# Fitting an antibody to a MerR family regulator

How does a binder grip a surface where charged and oily groups sit side by side? This site on a MerR family transcriptional regulator from Chitinophagaceae is mostly helical, and mixes acidic side chains with aromatic rings, leucine, serines and an arginine. Covering its polar groups displaces water, a cost that new interactions must repay.

Target sequence: MENLIAASIFCSQHNIEVSFIHSLQDYGLIETTTTDQGVFVQADQLQELERLMRLHYDLHINLEGVDAVTQLLKRMEKLQEEMMYLKNRLRLYEGAVG

Starting antibody Fv: VH: EVQLVESGGGLVQPGGSLRLSCAASGFDIGFFSIHWVRQAPGKGLEWVGWIDPNGGGTDYADSVKGRFTISADTSKNTAYLQMNSLRAEDTAVYYCARLGPRRSYWGQGTLVTVSS VL: DIQMTQSPSSLSASVGDRVTITCRASQDIDDWLAWYQQKPGKAPKLLIYSADNLQSGVPSRFSGSGSGTDFTLTISSLQPEDFATYYCQQSLGSIPTFGQGTKVEIK

Folding the sequences together gives this model.
Amino acid sequence: MENLIAASIFCSQHNIEVSFIHSLQDYGLIETTTTDQGVFVQADQLQELERLMRLHYDLHINLEGVDAVTQLLKRMEKLQEEMMYLKNRLRLYEGAVG
Amino acid sequence: EVQLVESGGGLVQPGGSLRLSCAASGFDIGFFSIHWVRQAPGKGLEWVGWIDPNGGGTDYADSVKGRFTISADTSKNTAYLQMNSLRAEDTAVYYCARLGPRRSYWGQGTLVTVSS
Amino acid sequence: DIQMTQSPSSLSASVGDRVTITCRASQDIDDWLAWYQQKPGKAPKLLIYSADNLQSGVPSRFSGSGSGTDFTLTISSLQPEDFATYYCQQSLGSIPTFGQGTKVEIK
């Protein structure tokens, strides 16, 4: 089942231009669904969309910089997952009998 | 569709001036930096300068600093390169480009020839 | 400024050959490196971003590797349409800088 939010409604609620959503989609920072009723965003992307909006509008980072920040955050998340994996492997030697 | 179209190139005498335009479509230049990159005949790519049209500033290569000025009009979705005190070594194809970490868009280029 | 040095300046190769082009940065740029292809009379085209990520629509025979200061573009099996000049570009600094280019000629 779709939990779709109209891009126009989101932009109206946050007082931002729809061109921001189009630019994010063009960069591949969000995914949109285009229907004959307009452009929509999955509800599970709203938290990410709000973060991207704050980076641009509150911190004054252009979209190239927003993309760079987003890629760095994904890389950090991957490193954290790898660290967690390694810590779990290390526990086999330290406390496997304890 | 993202497009950049340069215009305004031509033949000019040393010491002359020329203004290039970079008309953007398919995106709002206010969200991005716009770069000018040039290529002399048979040579490599040389960065000229950039502008962040929404108040973020400009910067220039040392080779053009003080002679070239980059500006933008976000209401026309267009960036400009004003070239003054032109020299023979400024002869090149001039590109405008949107350069990012994962995407790059270039115009077709416009030729500037500086010759007596 | 971050200086980018490409090697070789030119090469000749036959269709089907494995071609390797290298790029060295004057300082550590992590993986903030792009590779471009430019054919005569055309604007540069982005092939690879972040050192090893293929841009959409680029054939899988192209690959990139490296991090820090040393980077490599590889064409695993050269095709006639790969005749072009290739540039590396660092994107770490606010001022992008390009390598001097590598011209690939078909023998």

All structures and binding outcomes here are computed predictions, not laboratory measurements. Numbering runs sequentially along each chain, and antibody residues are marked VH or VL. Each candidate is made from the best design so far, called the template, and compared with it.

## VL D31->L

Q: Is VL D31->L predicted to give the target a stronger partner than the template?

A: No, an equivalent one. In CDR-L1, the aspartate forms a salt bridge with target R75. Leucine rests against that arginine instead, and VL W32 gains contact with target Q71. These contacts may offset the lost charge pair. The template stays.

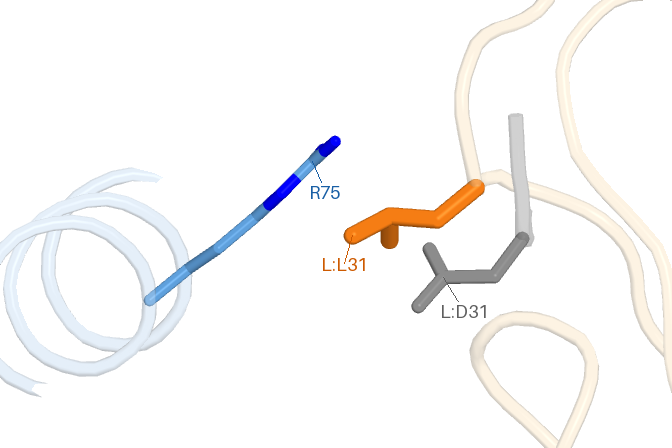
VL D31->L beside target R75, with the old side chain gray, the new one orange and the target's residues blue. Only one of the repeated predictions is pictured each time, with dashes for its possible hydrogen bonds; the discussion ignores those that don't recur across predictions.

## VH S33->L

Q: Which is modelled to bind more tightly, the VH S33->L candidate or the template?

A: The template. This CDR-H1 serine hydrogen-bonds to target N62, and its backbone to target E64. With leucine, no reliable binding arrangement emerges. A bulky side chain without a hydroxyl probably suits this polar spot poorly.

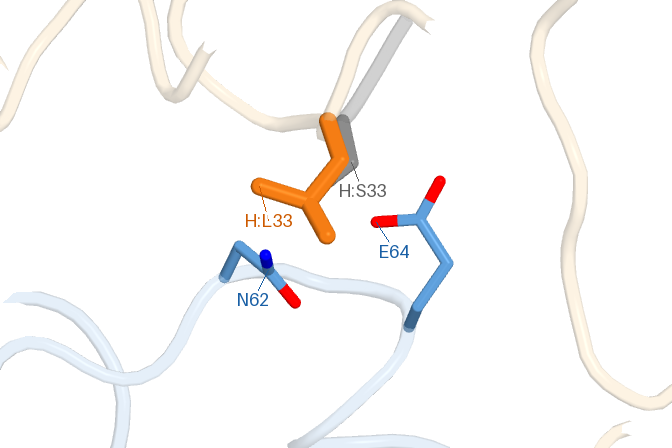
VH S33->L with target N62 and E64.

## VH F31->T/D52->E/L99->N/R102->Y

Q: How does VH F31->T/D52->E/L99->N/R102->Y compare with the template in predicted affinity?

A: It falls far short and cannot be placed with confidence. In the template, VH F31 lies against target S19, F20, H56 and L63, while VH R102 pairs with target D67. VH D52 and L99 only graze the target. Losing the ring or the charge could matter, but the four mutations cannot be separated.

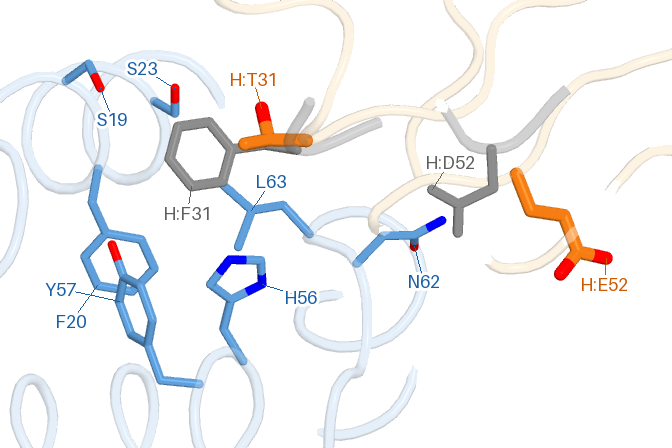
VH F31->T/D52->E laid onto the template's pose, near target S19, F20, H56, N62 and L63.

## VH D28->N/F31->N/F32->L and VL D30->G

Q: What happens to predicted binding with VH D28->N/F31->N/F32->L and VL D30->G?

A: It drops sharply, leaving the pose uncertain. Neutralizing VH D28 should ease repulsion from target E17. However, the candidate also gives up both CDR-H1 rings, which cover target L63 and nearby residues, and the salt bridge from VL D30 to target R75. No single loss can be blamed.

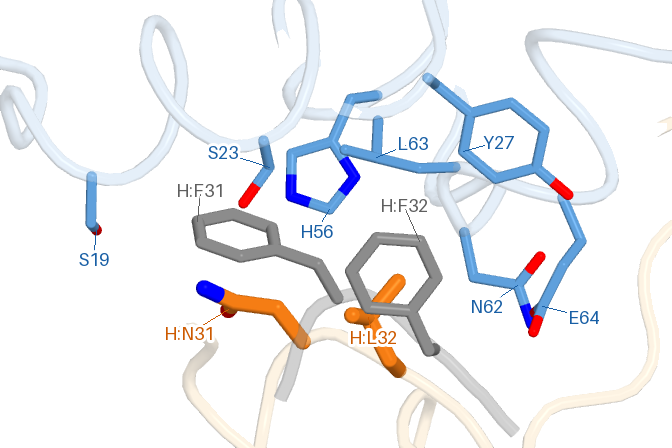
VH F31->N/F32->L laid onto the template's pose, near target S23, Y27, H56 and L63.

## VH Y105->F

Q: Does VH Y105->F make a stronger partner in the prediction?

A: No, a comparable one, so the template stands. The CDR-H3 tyrosine just brushes target D26, and phenylalanine makes no lasting contact. The hydroxyl appears to contribute little.

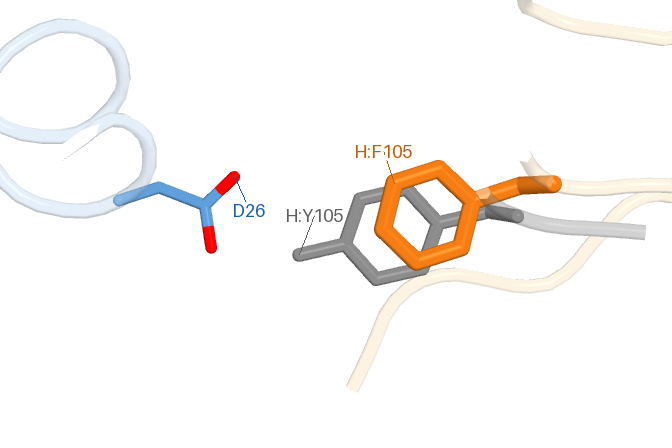
VH Y105->F near target D26.

## VH R103->I

Q: Between VH R103->I and the template, which is expected to hold the target more tightly?

A: Neither, and the template is kept. The CDR-H3 arginine hydrogen-bonds to the backbone of target D26 and Y27 and leans on Y27. Isoleucine retains only the packing, which suggests that those exposed bonds add little over what water offers.

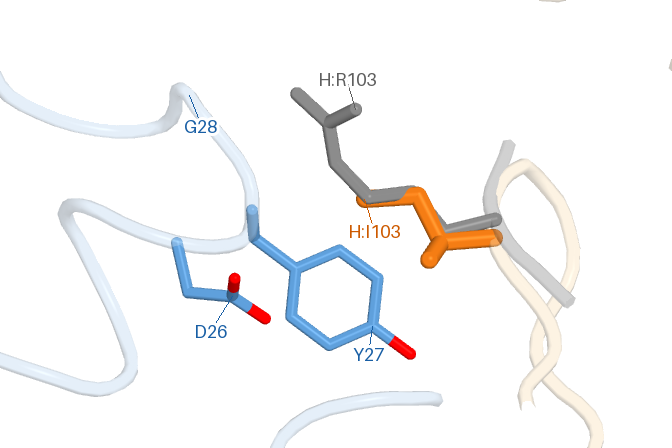
VH R103->I with target D26, Y27 and G28.

## VH Y105->L

Q: Where does the computed affinity of VH Y105->L stand relative to the template?

A: It is higher, and this candidate becomes the template. Leucine itself has no steady contact with the target. Elsewhere, VH V2 now meets target D26 and VH R98 settles against target Y27, while VH R103 loses its bond to the Y27 backbone. Since phenylalanine made no difference, removing the ring may let neighbors sit closer.

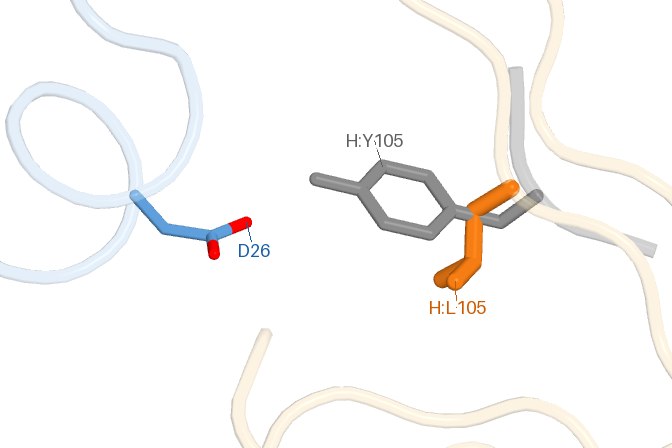
VH Y105->L near target D26.

## VH F31->W

Q: If VH F31->W is introduced, what does predicted binding do?

A: It decreases, and the model finds no dependable pose. Phenylalanine nestles among target S19, F20, S23, H56 and L63, with a backbone-to-backbone hydrogen bond to L63. Tryptophan's fused rings may be too large to fit while preserving that bond.

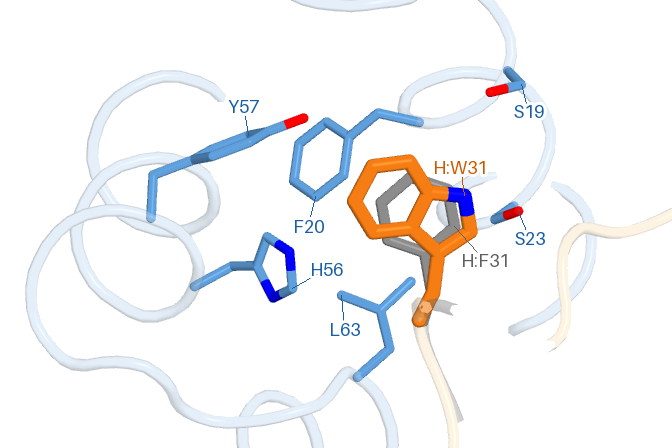
VH F31->W among target S19, F20, S23, H56 and L63.

## VH G100->D

Q: Should VH G100->D give the target a stronger partner, according to the model?

A: No, a weaker one. This CDR-H3 glycine skims target Y27 and E64. Aspartate touches both and hydrogen-bonds to Y27, but brings negative charge close to E64. VH R98 also loses its salt bridge to target D26, and VH V2 its contact there. The new bond seems a poor exchange.

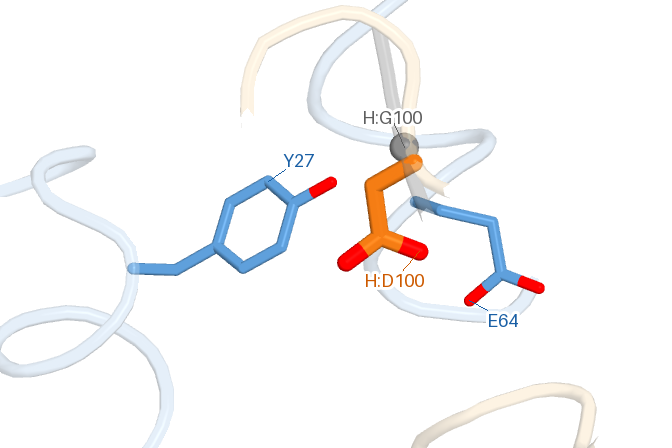
VH G100->D with target Y27 and E64.

## VH R98->L

Q: Which has the tighter predicted grip, VH R98->L or the template?

A: The template does. At the base of CDR-H3, arginine forms a salt bridge with target D26 and lies along Y27. Leucine does neither and only grazes target E64. It probably lacks both the reach and the charge needed here.

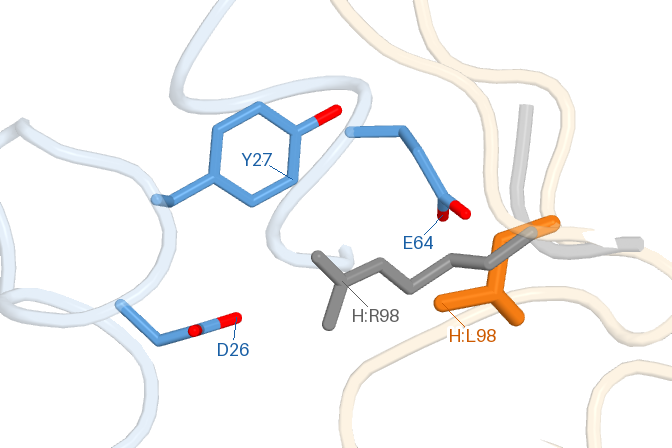
VH R98->L with target D26, Y27 and E64.

## VH R98->Y

Q: How does VH R98->Y measure up to the template in modelled affinity?

A: It falls far below, with no trustworthy placement on the target. A ring might in principle stack on target Y27, but it cannot replace the salt bridge to D26, and its rigid bulk may crowd the site.

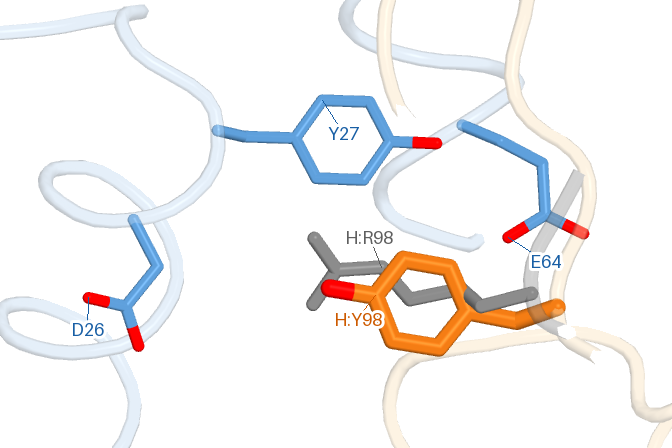
VH R98->Y with target D26, Y27 and E64.

## VH D28->E

Q: What is VH D28->E expected to do to binding?

A: Predicted binding stays put, as does the template. The CDR-H1 aspartate hydrogen-bonds to target S19 but sits near the like-charged E17. The longer glutamate keeps the bond, rests against S19 and avoids that close approach. The repulsion was perhaps mild to begin with.

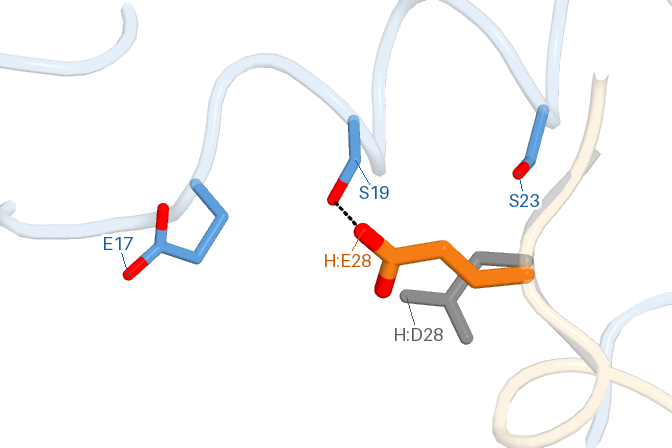
VH D28->E with target E17, S19 and S23.

## VH F32->L

Q: Is VH F32->L a stronger partner than the template by prediction?

A: No, about equal, and it is not carried forward. Phenylalanine spans target S23, Y27, L63 and E64. Leucine keeps only Y27, while VH D52 gains a hydrogen bond to target N62, possibly compensating. This mutation alone therefore does not explain the earlier combination that included it.

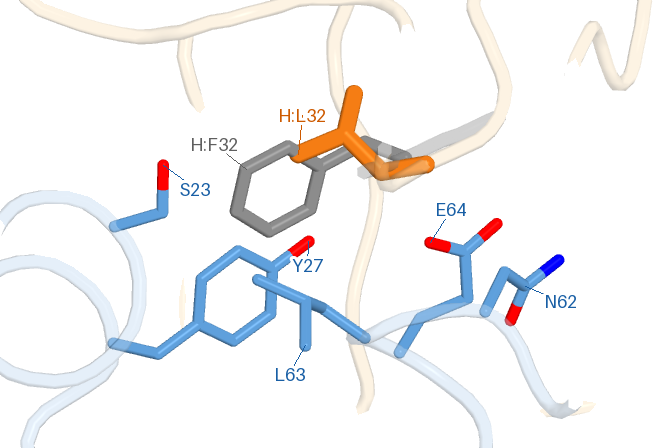
VH F32->L with target S23, Y27, L63 and E64.

## VH G100->N

Q: Which does the model favor for tight binding, VH G100->N or the template?

A: The template. Asparagine lies against target Y27 and hydrogen-bonds to it, and VH R103 regains its bond to that residue's backbone. But VH P101 loses its hold on target E64, D67 and A68. With both acid and neutral amide faring worse, the loop probably needs glycine's small size or flexibility.

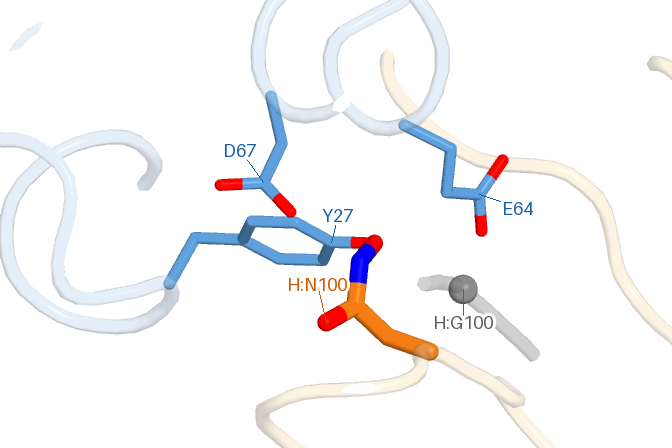
VH G100->N with target Y27, E64 and D67.

## VH F31->S/S33->N/R98->W/L99->R

Q: How does the expected affinity of VH F31->S/S33->N/R98->W/L99->R compare with the template's?

A: It is far lower, and the pose is unresolved. The mutations remove the ring against target L63, the serine bonded to N62 and the arginine paired with D26, and add charge where VH L99 brushes target Y27 and E64. Single mutations show that three of these positions are sensitive, but each one's share here is unknown.

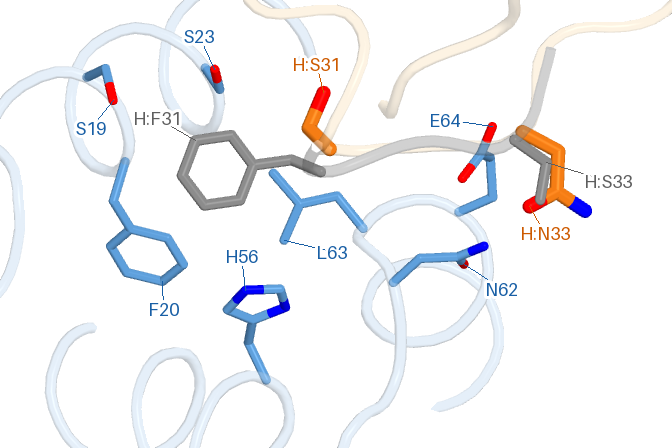
VH F31->S/S33->N laid onto the template's pose, near target F20, H56, N62, L63 and E64.

## VH D28->L/F32->Y/R98->K/R102->Y

Q: With VH D28->L/F32->Y/R98->K/R102->Y, which way does computed binding move?

A: Steeply down, with no convincing pose. Leucine cannot keep the side-chain bond to target S19, VH F32 gains a hydroxyl in a packed spot, and VH R102 loses the charge that pairs with target D67. Lysine stays positive but may not reproduce arginine's fit at target D26. The cause cannot be isolated.

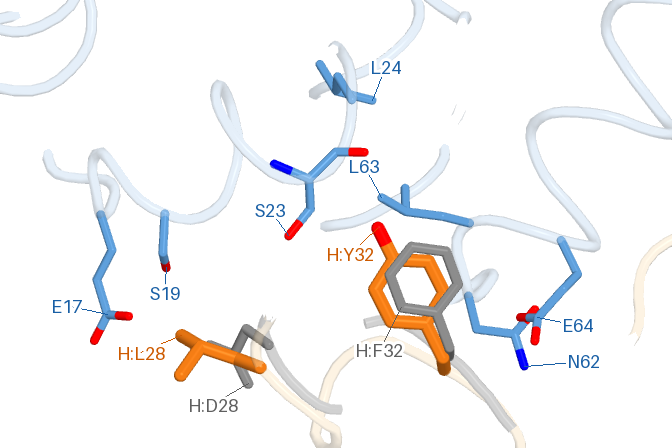
VH F32->Y/D28->L laid onto the template's pose, near target E17, S19, S23, L63 and E64.

## VH P101->R

Q: Does the model see a stronger partner in VH P101->R?

A: Yes, and it becomes the template. The CDR-H3 proline sits against target E64, D67 and A68. Arginine instead forms a salt bridge with D67 and lies along Q71, and its backbone, now with a free NH, hydrogen-bonds to target Y27. VH R102 shifts from Q71 toward Y27, while VH R98 loses contact with Y27 and VL W32 with target L72. The added charge pair and backbone bond plausibly outweigh those losses.

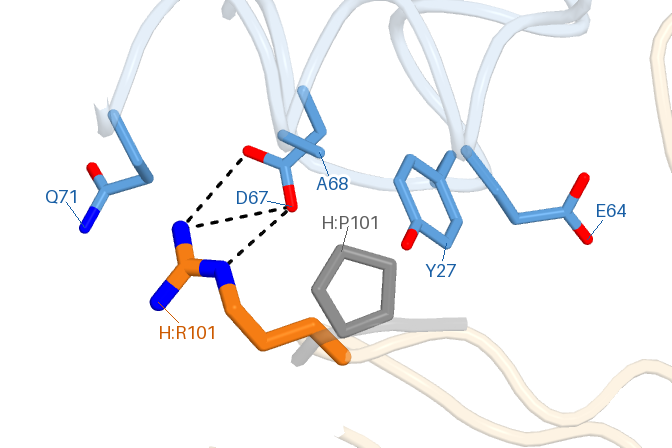
VH P101->R with target Y27, E64, D67, A68 and Q71.

## VH F31->H/N54->I/R102->G/S104->A

Q: Which is predicted to bind more tightly, VH F31->H/N54->I/R102->G/S104->A or the template?

A: The candidate, which is carried forward. Histidine gives up target F20 and H56 but stays against S19, S23 and L63, keeps the backbone bond to L63 and adds a hydrogen bond to S23. A compact polar ring seems suited to these serines.

Glycine surrenders the contacts of VH R102, including its salt bridge to target D67, and offers a backbone bond to Y27. VH R101 now lies against D67, perhaps making a second arginine unnecessary. VH R98 returns to target Y27, and VH R103 bonds to it backbone to backbone. VH positions 54 and 104 make no steady target contact before or after. The gain belongs to the four mutations together.

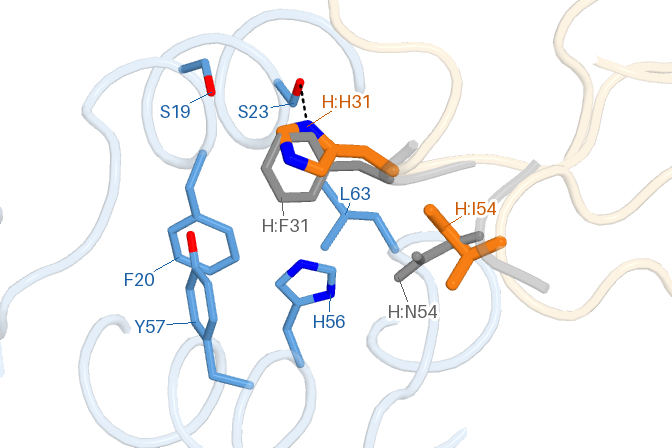
VH F31->H/N54->I with target S19, F20, S23, H56 and L63.

## What the target wants from a binder

The best design carries VH F31->H/N54->I/P101->R/R102->G/S104->A/Y105->L. It is predicted to bind far better than the start, with a confidently modelled interface.

Final sequence: VH: EVQLVESGGGLVQPGGSLRLSCAASGFDIGHFSIHWVRQAPGKGLEWVGWIDPIGGGTDYADSVKGRFTISADTSKNTAYLQMNSLRAEDTAVYYCARLGRGRALWGQGTLVTVSS VL: DIQMTQSPSSLSASVGDRVTITCRASQDIDDWLAWYQQKPGKAPKLLIYSADNLQSGVPSRFSGSGSGTDFTLTISSLQPEDFATYYCQQSLGSIPTFGQGTKVEIK

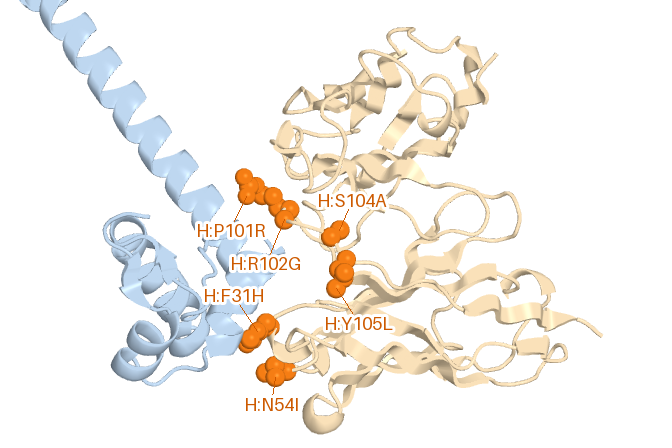
The whole final complex, with the target pale blue, the binder pale orange and side chains that differ from the start as orange spheres.

The predictions favor an interface carried by CDR-H1 and CDR-H3. Arginines at VH 98 and 101 answer target D26 and D67, while the backbone of VH 101 to 103 hydrogen-bonds to target Y27. In CDR-H1, they favor a single ring at VH 31 against target L63, a hydrophobic side chain at VH 32 against Y27, and serine at VH 33 for N62.

Glycine is preferred at VH 100, and leucine over an aromatic ring at VH 105. VL D30 and W32 add contacts with target R75 and A68, while VH 28, VH 103 and VL 31 tolerate the single mutations tried.

The predictions argue against extra bulk at VH 31, 33 or 100, and against neutral replacements for VH R98. A new hydrogen bond appears to be worth little when it displaces the neighbors that already hold the target.